# Reading a minibinder's interface with UPF0235 protein KDB86_05025

The target, UPF0235 protein KDB86_05025 from Actinomycetota: MRFTIRVKPRSKRPFVGGSWGQDTLIVSVAAPAVDGKANAAVVAALSEALNVTLRQVHIVAGHRVRIKLIEVLDPPADLAARISELLVAAR

The starting binder, 84 residues long: MSLTKEEEKQKRIARLERRLKGQKDDLEESQENLAEVSEKLIKAIKSGKVTEKIIKEFLNDVESVSDDLAQILYLKKELKQAKQ

The predicted pose of the binder on its target:
């Protein structure tokens, strides 16, 4: 299952929730944008928010930009519903 | 408007208001980050030690402020429409 996120780096209040446009999930992480540190933090944040393992979460495109294409392998049946809830969530 | 439709409308408004408040808090944070990295960049310029890393950090923090402002404008528009 694939979906788009937009990353907010350097956040003092990490959070997975809210939308950029209609369908792009916002992922706020403490890590800086440079290097692979933000990407590792994004995978960890999504694993926790979606209740999936780290190995299930992959960045398939956009490794160096804020807009990323995410794939969840072997997705649980409720994954689409969970993403829909997060898209409208507030801190 | 039925009670269910009015309840859904009020829930959407409340959700949008919470998101807008959170986005304004995010803007305060991103402004602080931009100020910090701007000082760092200016020091690097004066010392002749500008790196590609510091330039990218600066541009990234500019983008964070831009994103927060764009989201605030979007949420204000959504809130106005939801109240109609």
């Amino acid at each position: 299952m694939r979906f788009t996120i937009r990353v907010k780096p350097r956040s003092k209040r990490p959070f997975v929730g809210g939308s950029w446009g209609q369908d792009t999930l916002i992922v706020s992480v403490a890590a800086p944008a440079v290097d692979g540190k933000a990407n590792a933090a994004v995978v960890a944040a999504l694993s926790e928010a979606l209740n999936v393992t780290l190995r299930q979460v992959h960045i398939v495109a956009g490794h160096r930009v804020r807009i990323k294409l995410i794939e969840v392998l072997d997705p649980p049946a409720d994954l689409a519903a969970r993403i829909s809830e997060l898209l409208v969530a507030a801190r | 408007m039925s009670l269910t439709k009015e309840e859904e409308k009020q829930k959407r408004i409340a959700r949008l208001e919470r998101r807008l408040k959170g986005q304004k808090d995010d803007l305060e944070e991103s402004q602080e980050n931009l100020a910090e990295v701007s000082e760092k960049l200016i020091k690097a310029i004066k010392s002749g030690k500008v790196t590609e890393k510091i330039i990218k950090e600066f541009l990234n923090d500019v983008e964070s402020v831009s994103d927060d402002l764009a989201q605030i404008l979007y949420l204000k528009k959504e809130l106005k429409q939801a109240k109609q």

Two binder helices meet a site made mostly of strands and loops. It is rich in positive charge, including the target's Arg6, Lys8, Arg10, Lys12, Arg13 and Arg66, with nonpolar surface at Trp20 and Ile26. Every structure and binding effect here is computed, not measured.

Each candidate alters the incumbent, the best design so far, and is compared with it. Changed residues are always the binder's, and the residues they contact are the target's.

## The surface around target Arg66

Problem: Candidate 1 puts valine in place of Arg18, which grazes Ala90, and methionine in place of Asn60, which hydrogen-bonds to Arg66. Is it a worse binder?

Solution: Yes, it is predicted to bind worse. Val18 still grazes Ala90. Met60 rests on Ala33 but keeps only the backbone hydrogen bond to Arg66, a plausible cost.

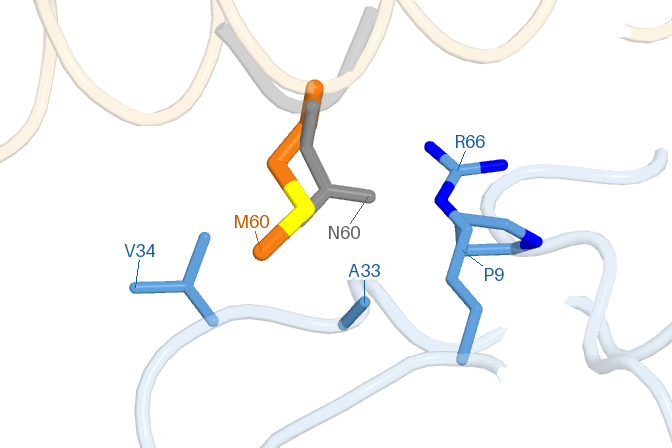
Methionine (orange) in place of Asn60 (gray), with target Pro9, Ala33, Val34 and Arg66 (blue). Dashes in these pictures mark polar contacts in a single prediction; the text counts only contacts that most of the models share.

Problem: Glu63 and Asp67 each form salt bridges with Arg6 and Arg66. Do leucine in place of Glu63 and asparagine in place of Asp67 make the binder stick better?

Solution: No, predicted binding worsens. Leu63 leans on Arg66 and Asn67 hydrogen-bonds to Arg6, but neutral side chains probably cannot make up for the lost charge pairing.

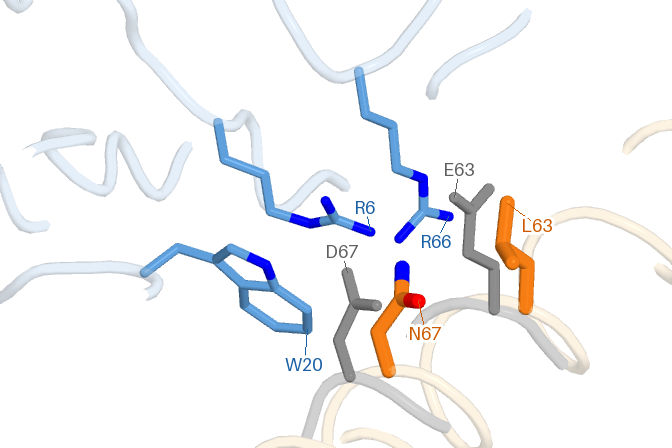
Leucine in place of Glu63 and asparagine in place of Asp67, with target Arg6, Trp20 and Arg66.

Problem: What happens with proline in place of Arg18, at Ala90's edge, and phenylalanine in place of Asn60, Arg66's partner?

Solution: Predicted binding gets much weaker. Phe60 trades a side-chain hydrogen bond for contact with Ala33. Pro18 still grazes Ala90, but proline tends to disrupt helices, so either change could be responsible.

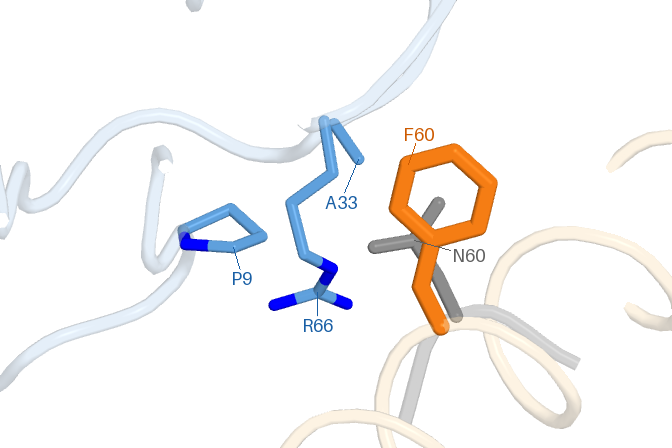
Phenylalanine in place of Asn60, with target Pro9, Ala33 and Arg66.

Problem: Asp67 touches Trp20 as well as both arginines, while Tyr74 skims Gly21. Is binding worse with tryptophan in place of Asp67 and threonine in place of Tyr74?

Solution: Yes, the prediction is worse. Trp67 lies against Arg6 and Trp20, and Thr74 has no lasting partner. Losing the salt bridges, plus hydrogen bonds elsewhere to target Lys8 and Ser19, may explain it.

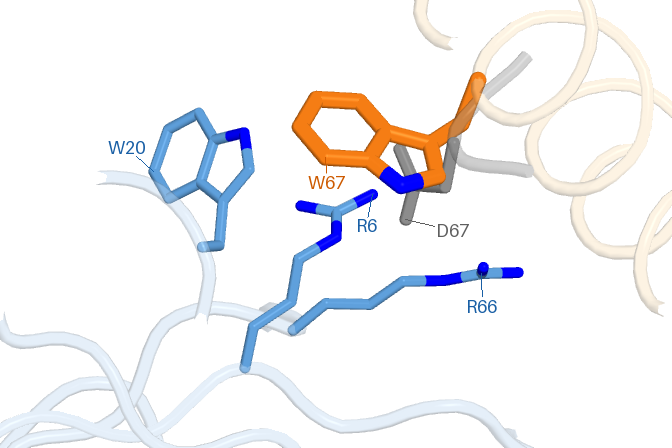
Tryptophan in place of Asp67, with target Arg6, Trp20 and Arg66.

## The Arg10 loop and the arginine pair

Problem: Arg15 rests on Val88, and Asn33 hydrogen-bonds to Arg10's backbone and side chain. Do asparagine in place of Arg15 and glutamate in place of Asn33 help?

Solution: No, they weaken predicted binding. Asn15 hydrogen-bonds to Val88's backbone, but Glu33 only brushes Arg10 and Lys12, and neighboring contacts disappear. A complementary charge seems a poor substitute for well-placed hydrogen bonds.

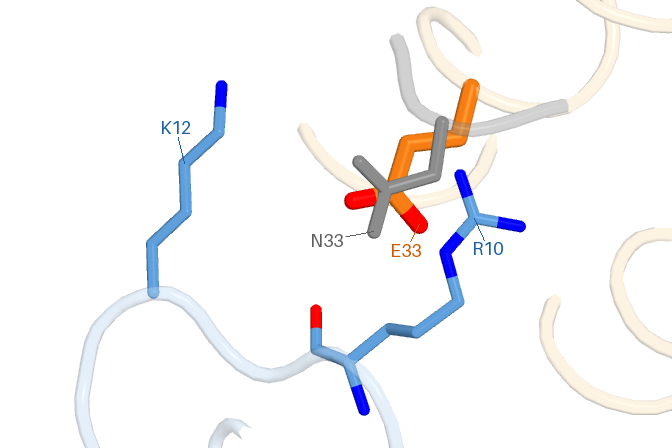
Glutamate in place of Asn33, with target Arg10 and Lys12.

Problem: Candidate 6 has glutamate in place of Arg15, glutamine in place of Arg18, phenylalanine in place of Asn33 and glutamine in place of Glu36. The originals contact Val88, graze Ala90, hydrogen-bond to Arg10 and graze Arg10, respectively. What happens?

Solution: Computed binding gets weaker. Gln18 settles on Ala90, while Glu15 and Gln36 lack steady partners. Phe33 touches Arg10 without hydrogen bonds, one possible cause among several.

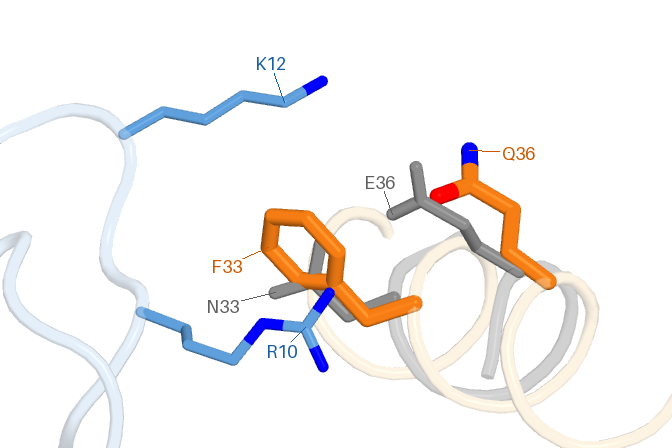
Phenylalanine in place of Asn33 and glutamine in place of Glu36, with target Arg10 and Lys12.

Problem: Is the binder worse with arginine in place of Asp67, the partner of Arg6 and Arg66?

Solution: Yes, it is predicted to be far worse, and no reliable bound structure emerges. Repulsion from the target's two arginines is the likely reason.

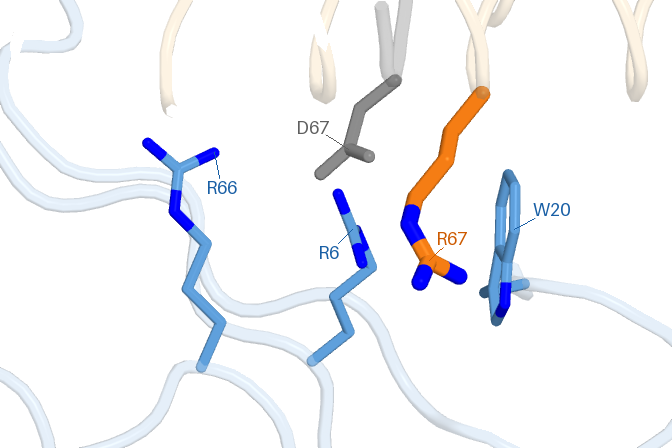
Arginine in place of Asp67, with target Arg6, Trp20 and Arg66.

Problem: Asn33 hydrogen-bonds to Arg10, which Glu36 just reaches. Do phenylalanine in place of Asn33 and tyrosine in place of Glu36 improve binding?

Solution: No, predicted binding falls sharply. The complex cannot be modelled confidently, so it is only a guess that two rings crowd this polar loop.

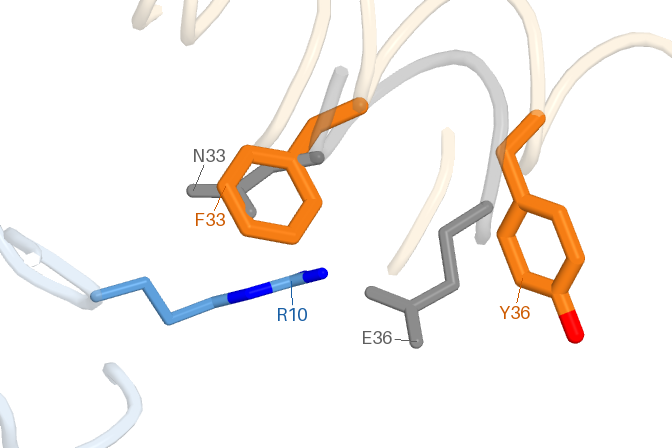
Phenylalanine in place of Asn33 and tyrosine in place of Glu36, with target Arg10.

## The second helix, from Val34 to Trp20 on the target

Problem: What happens with glutamate in place of Asp67, which bridges Arg6 and Arg66?

Solution: Predicted binding gets weaker. Glu67 keeps both salt bridges and the Trp20 contact, so the contacts offer no explanation. Perhaps the longer side chain fits less comfortably.

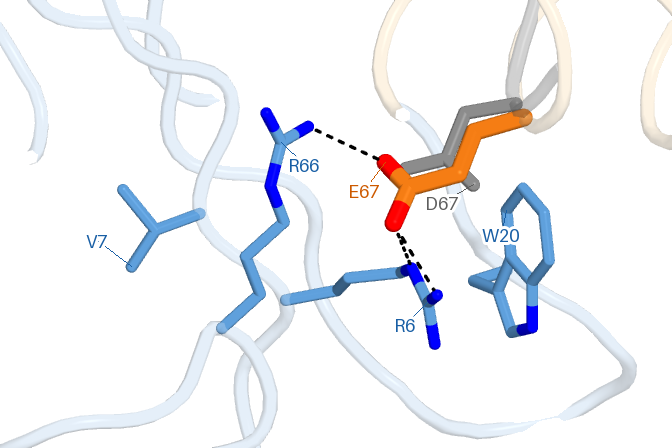
Glutamate in place of Asp67, with target Arg6, Val7, Trp20 and Arg66.

Problem: Is binding worse with serine in place of Asn60, which hydrogen-bonds to Arg66?

Solution: No, it is predicted to be better, and candidate 10 becomes the incumbent. Ser60 keeps both backbone and side-chain hydrogen bonds. A smaller polar group may make them more easily, though the contacts show no difference.

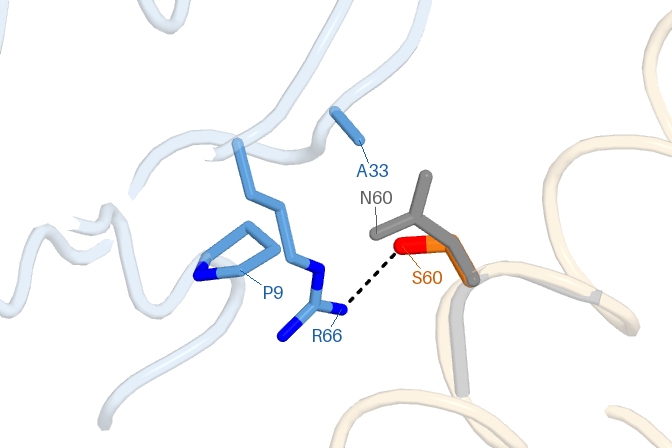
Serine in place of Asn60, with target Pro9, Ala33 and Arg66.

Problem: Lys56 skims Val34, and Ser64 hydrogen-bonds to Arg66. Do tryptophan in place of Lys56 and glutamate in place of Ser64 make the binder stick better?

Solution: No, modelled binding is much worse. Trp56 remains peripheral. Glu64 forms salt bridges with Arg6, Lys8 and Arg66, but binder Glu63 loses its bridge to Arg6 and binder Asp26 its bridge to Lys8. The larger residue may be disturbing an established network.

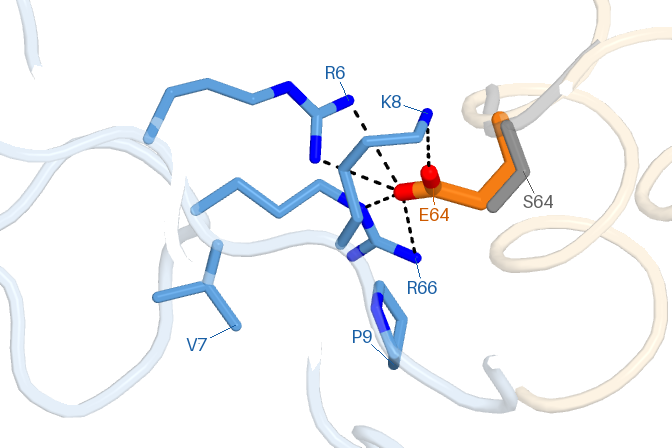
Glutamate in place of Ser64, with target Arg6, Val7, Lys8, Pro9 and Arg66.

Problem: Gln71 touches Trp20 and hydrogen-bonds to Ser19's backbone, while Lys56 skims Val34. What happens with leucine in place of Gln71 and alanine in place of Lys56?

Solution: Predicted binding improves, and both changes join the incumbent. Ala56 stays marginal, while Leu71 nestles against Trp20 and Ile26. That nonpolar fit may help, as may shedding a positive charge near a positive target.

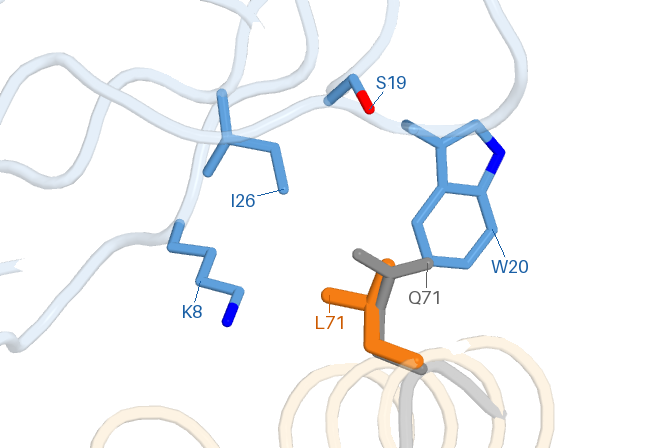
Leucine in place of Gln71, with target Lys8, Ser19, Trp20 and Ile26.

## The rim and the center

Problem: Arg15 rests on Val88, and Lys53 has no steady partner. Is the binder worse with glutamine in place of Arg15 and arginine in place of Lys53?

Solution: No, it is predicted to bind about the same, so the incumbent stays. Gln15 preserves the Val88 contact and Arg53 only brushes Val34 and Asp35, leaving the interface much as it was.

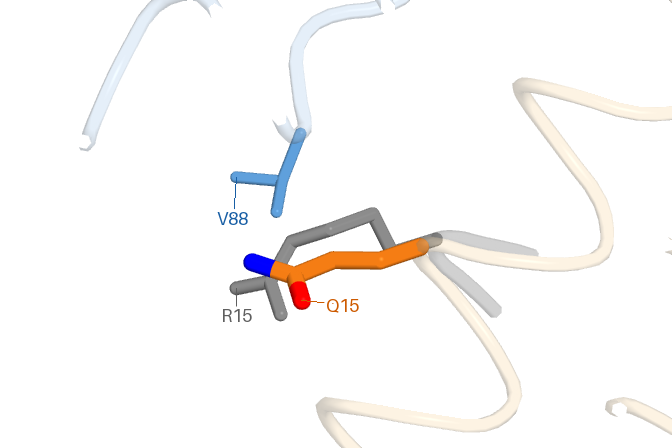
Glutamine in place of Arg15, with target Val88.

Problem: With Ser60, Ala56 and Leu71 in the incumbent, does glutamate in place of Asp67, still bridging Arg6 and Arg66, help?

Solution: No, predicted binding worsens again. The bridges survive, but binder Leu71 loses Ile26 and binder Gln23 loses Lys8. Length seems to matter here as well as charge.

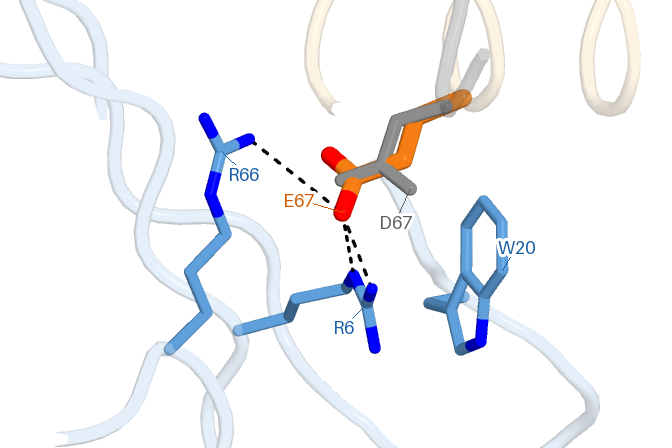
Glutamate in place of Asp67, with target Arg6, Trp20 and Arg66.

Problem: Ser60 and Ser64 both hydrogen-bond to Arg66. What happens with glycine in place of Ser60 and methionine in place of Ser64?

Solution: Computed binding drops steeply. Gly60 hardly reaches Arg66, and Met64 presses against Lys8, Pro9 and Arg66. Lost hydrogen bonds, added bulk and glycine's tendency to loosen helices could all contribute.

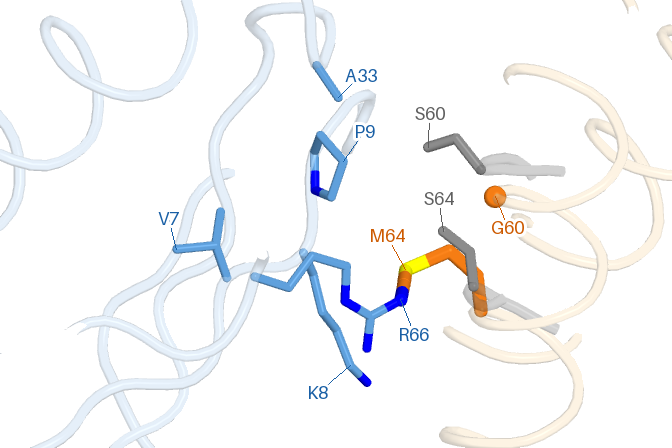
Glycine in place of Ser60 and methionine in place of Ser64, with target Val7, Lys8, Pro9, Ala33 and Arg66.

## Along the first helix

Problem: Gly22 grazes Arg91, while Glu29 touches Ser11 and Lys12 and hydrogen-bonds to Lys12's backbone. Is binding worse with threonine in place of Gly22 and aspartate in place of Glu29?

Solution: No, the prediction is better, making this the incumbent. Thr22 rests against Arg91, and Asp29 stays on Lys12 while gaining a salt bridge with Arg13. Either could account for the gain.

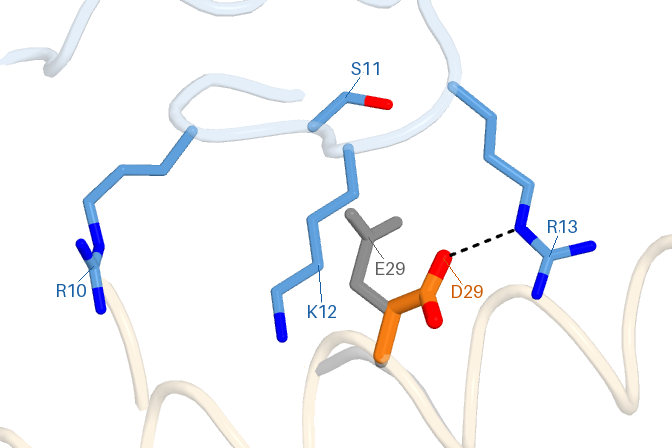
Aspartate in place of Glu29, with target Arg10, Ser11, Lys12 and Arg13.

Problem: Arg19 touches Ala90 and hydrogen-bonds to Ser19's backbone. Does glutamine in place of Arg19 improve binding?

Solution: No, predicted binding stays roughly level, and the change is dropped. Gln19 hydrogen-bonds to Val88's backbone instead, apparently an even trade.

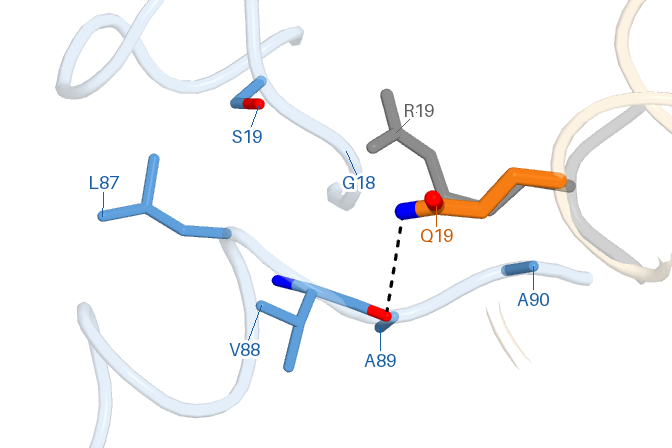
Glutamine in place of Arg19, with target Gly18, Ser19, Leu87, Val88, Ala89 and Ala90.

Problem: Gln23 hydrogen-bonds to Lys8, Lys53 skims Val34, Glu57 rests on Val34, and Tyr74 has no steady partner. What happens with arginine in place of both Gln23 and Lys53, glutamine in place of Glu57 and glutamate in place of Tyr74?

Solution: Predicted binding improves, and all four are kept. Arg23 hydrogen-bonds to Gly17's backbone and lies on Ile26, despite the like charge of Arg91 nearby. Arg53 contacts Val34, Gln57 contacts Arg10, and Glu74 remains free. Binder Thr22 gains Phe15 and Arg91's backbone, while binder Asp26 loses Lys8. The new fit may outweigh those costs, but no single change can be credited.

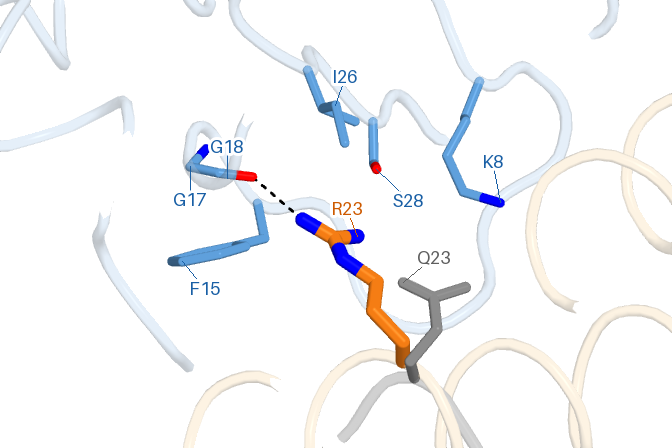
Arginine in place of Gln23, with target Lys8, Phe15, Gly17, Gly18, Ile26 and Ser28.

## What this target wants

Candidate 18 is the best design overall, with a confidently modelled interface and far better predicted binding than the start: MSLTKEEEKQKRIARLERRLKTRKDDLEDSQENLAEVSEKLIKAIKSGKVTERIIAQFLSDVESVSDDLALILELKKELKQAKQ

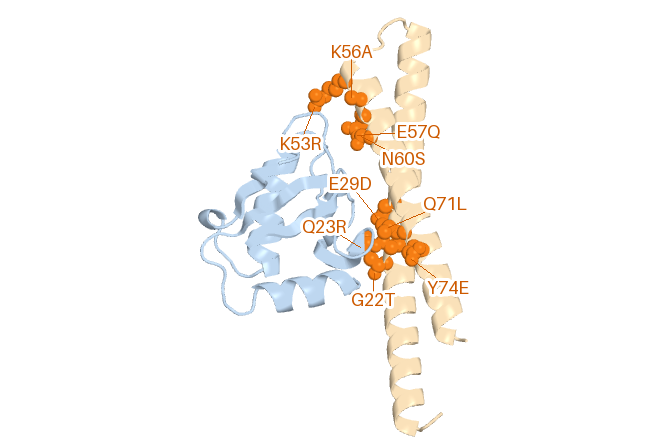
The final complex, target in pale blue and binder in pale orange, with side chains that differ from the start as orange spheres.

The predictions favor acidic binder residues facing the target's positive charges: Glu63 and Asp67 at Arg6 and Arg66, Asp68 at Lys8, Asp61 at Arg10, Glu32 at Lys12, Asp25 and Asp29 at Arg13, and Asp26 at Arg91. Position 67 is particular, since even glutamate fares worse than aspartate.

They also favor small hydrogen-bonding side chains, with serines at binder positions 60 and 64 beside Arg66 and asparagine at 33 against Arg10. Leu71 suits the target's Trp20 and Ile26, and Thr22 and Arg23 reach its Phe15 and Ile26, though all three arrived alongside other changes. Binder positions 15 and 19 appear to tolerate glutamine.

The predictions argue against positive charge at binder position 67, neutralizing 63 and 67 together, larger side chains at 33, 60 or 64, and probably proline or glycine within the helices.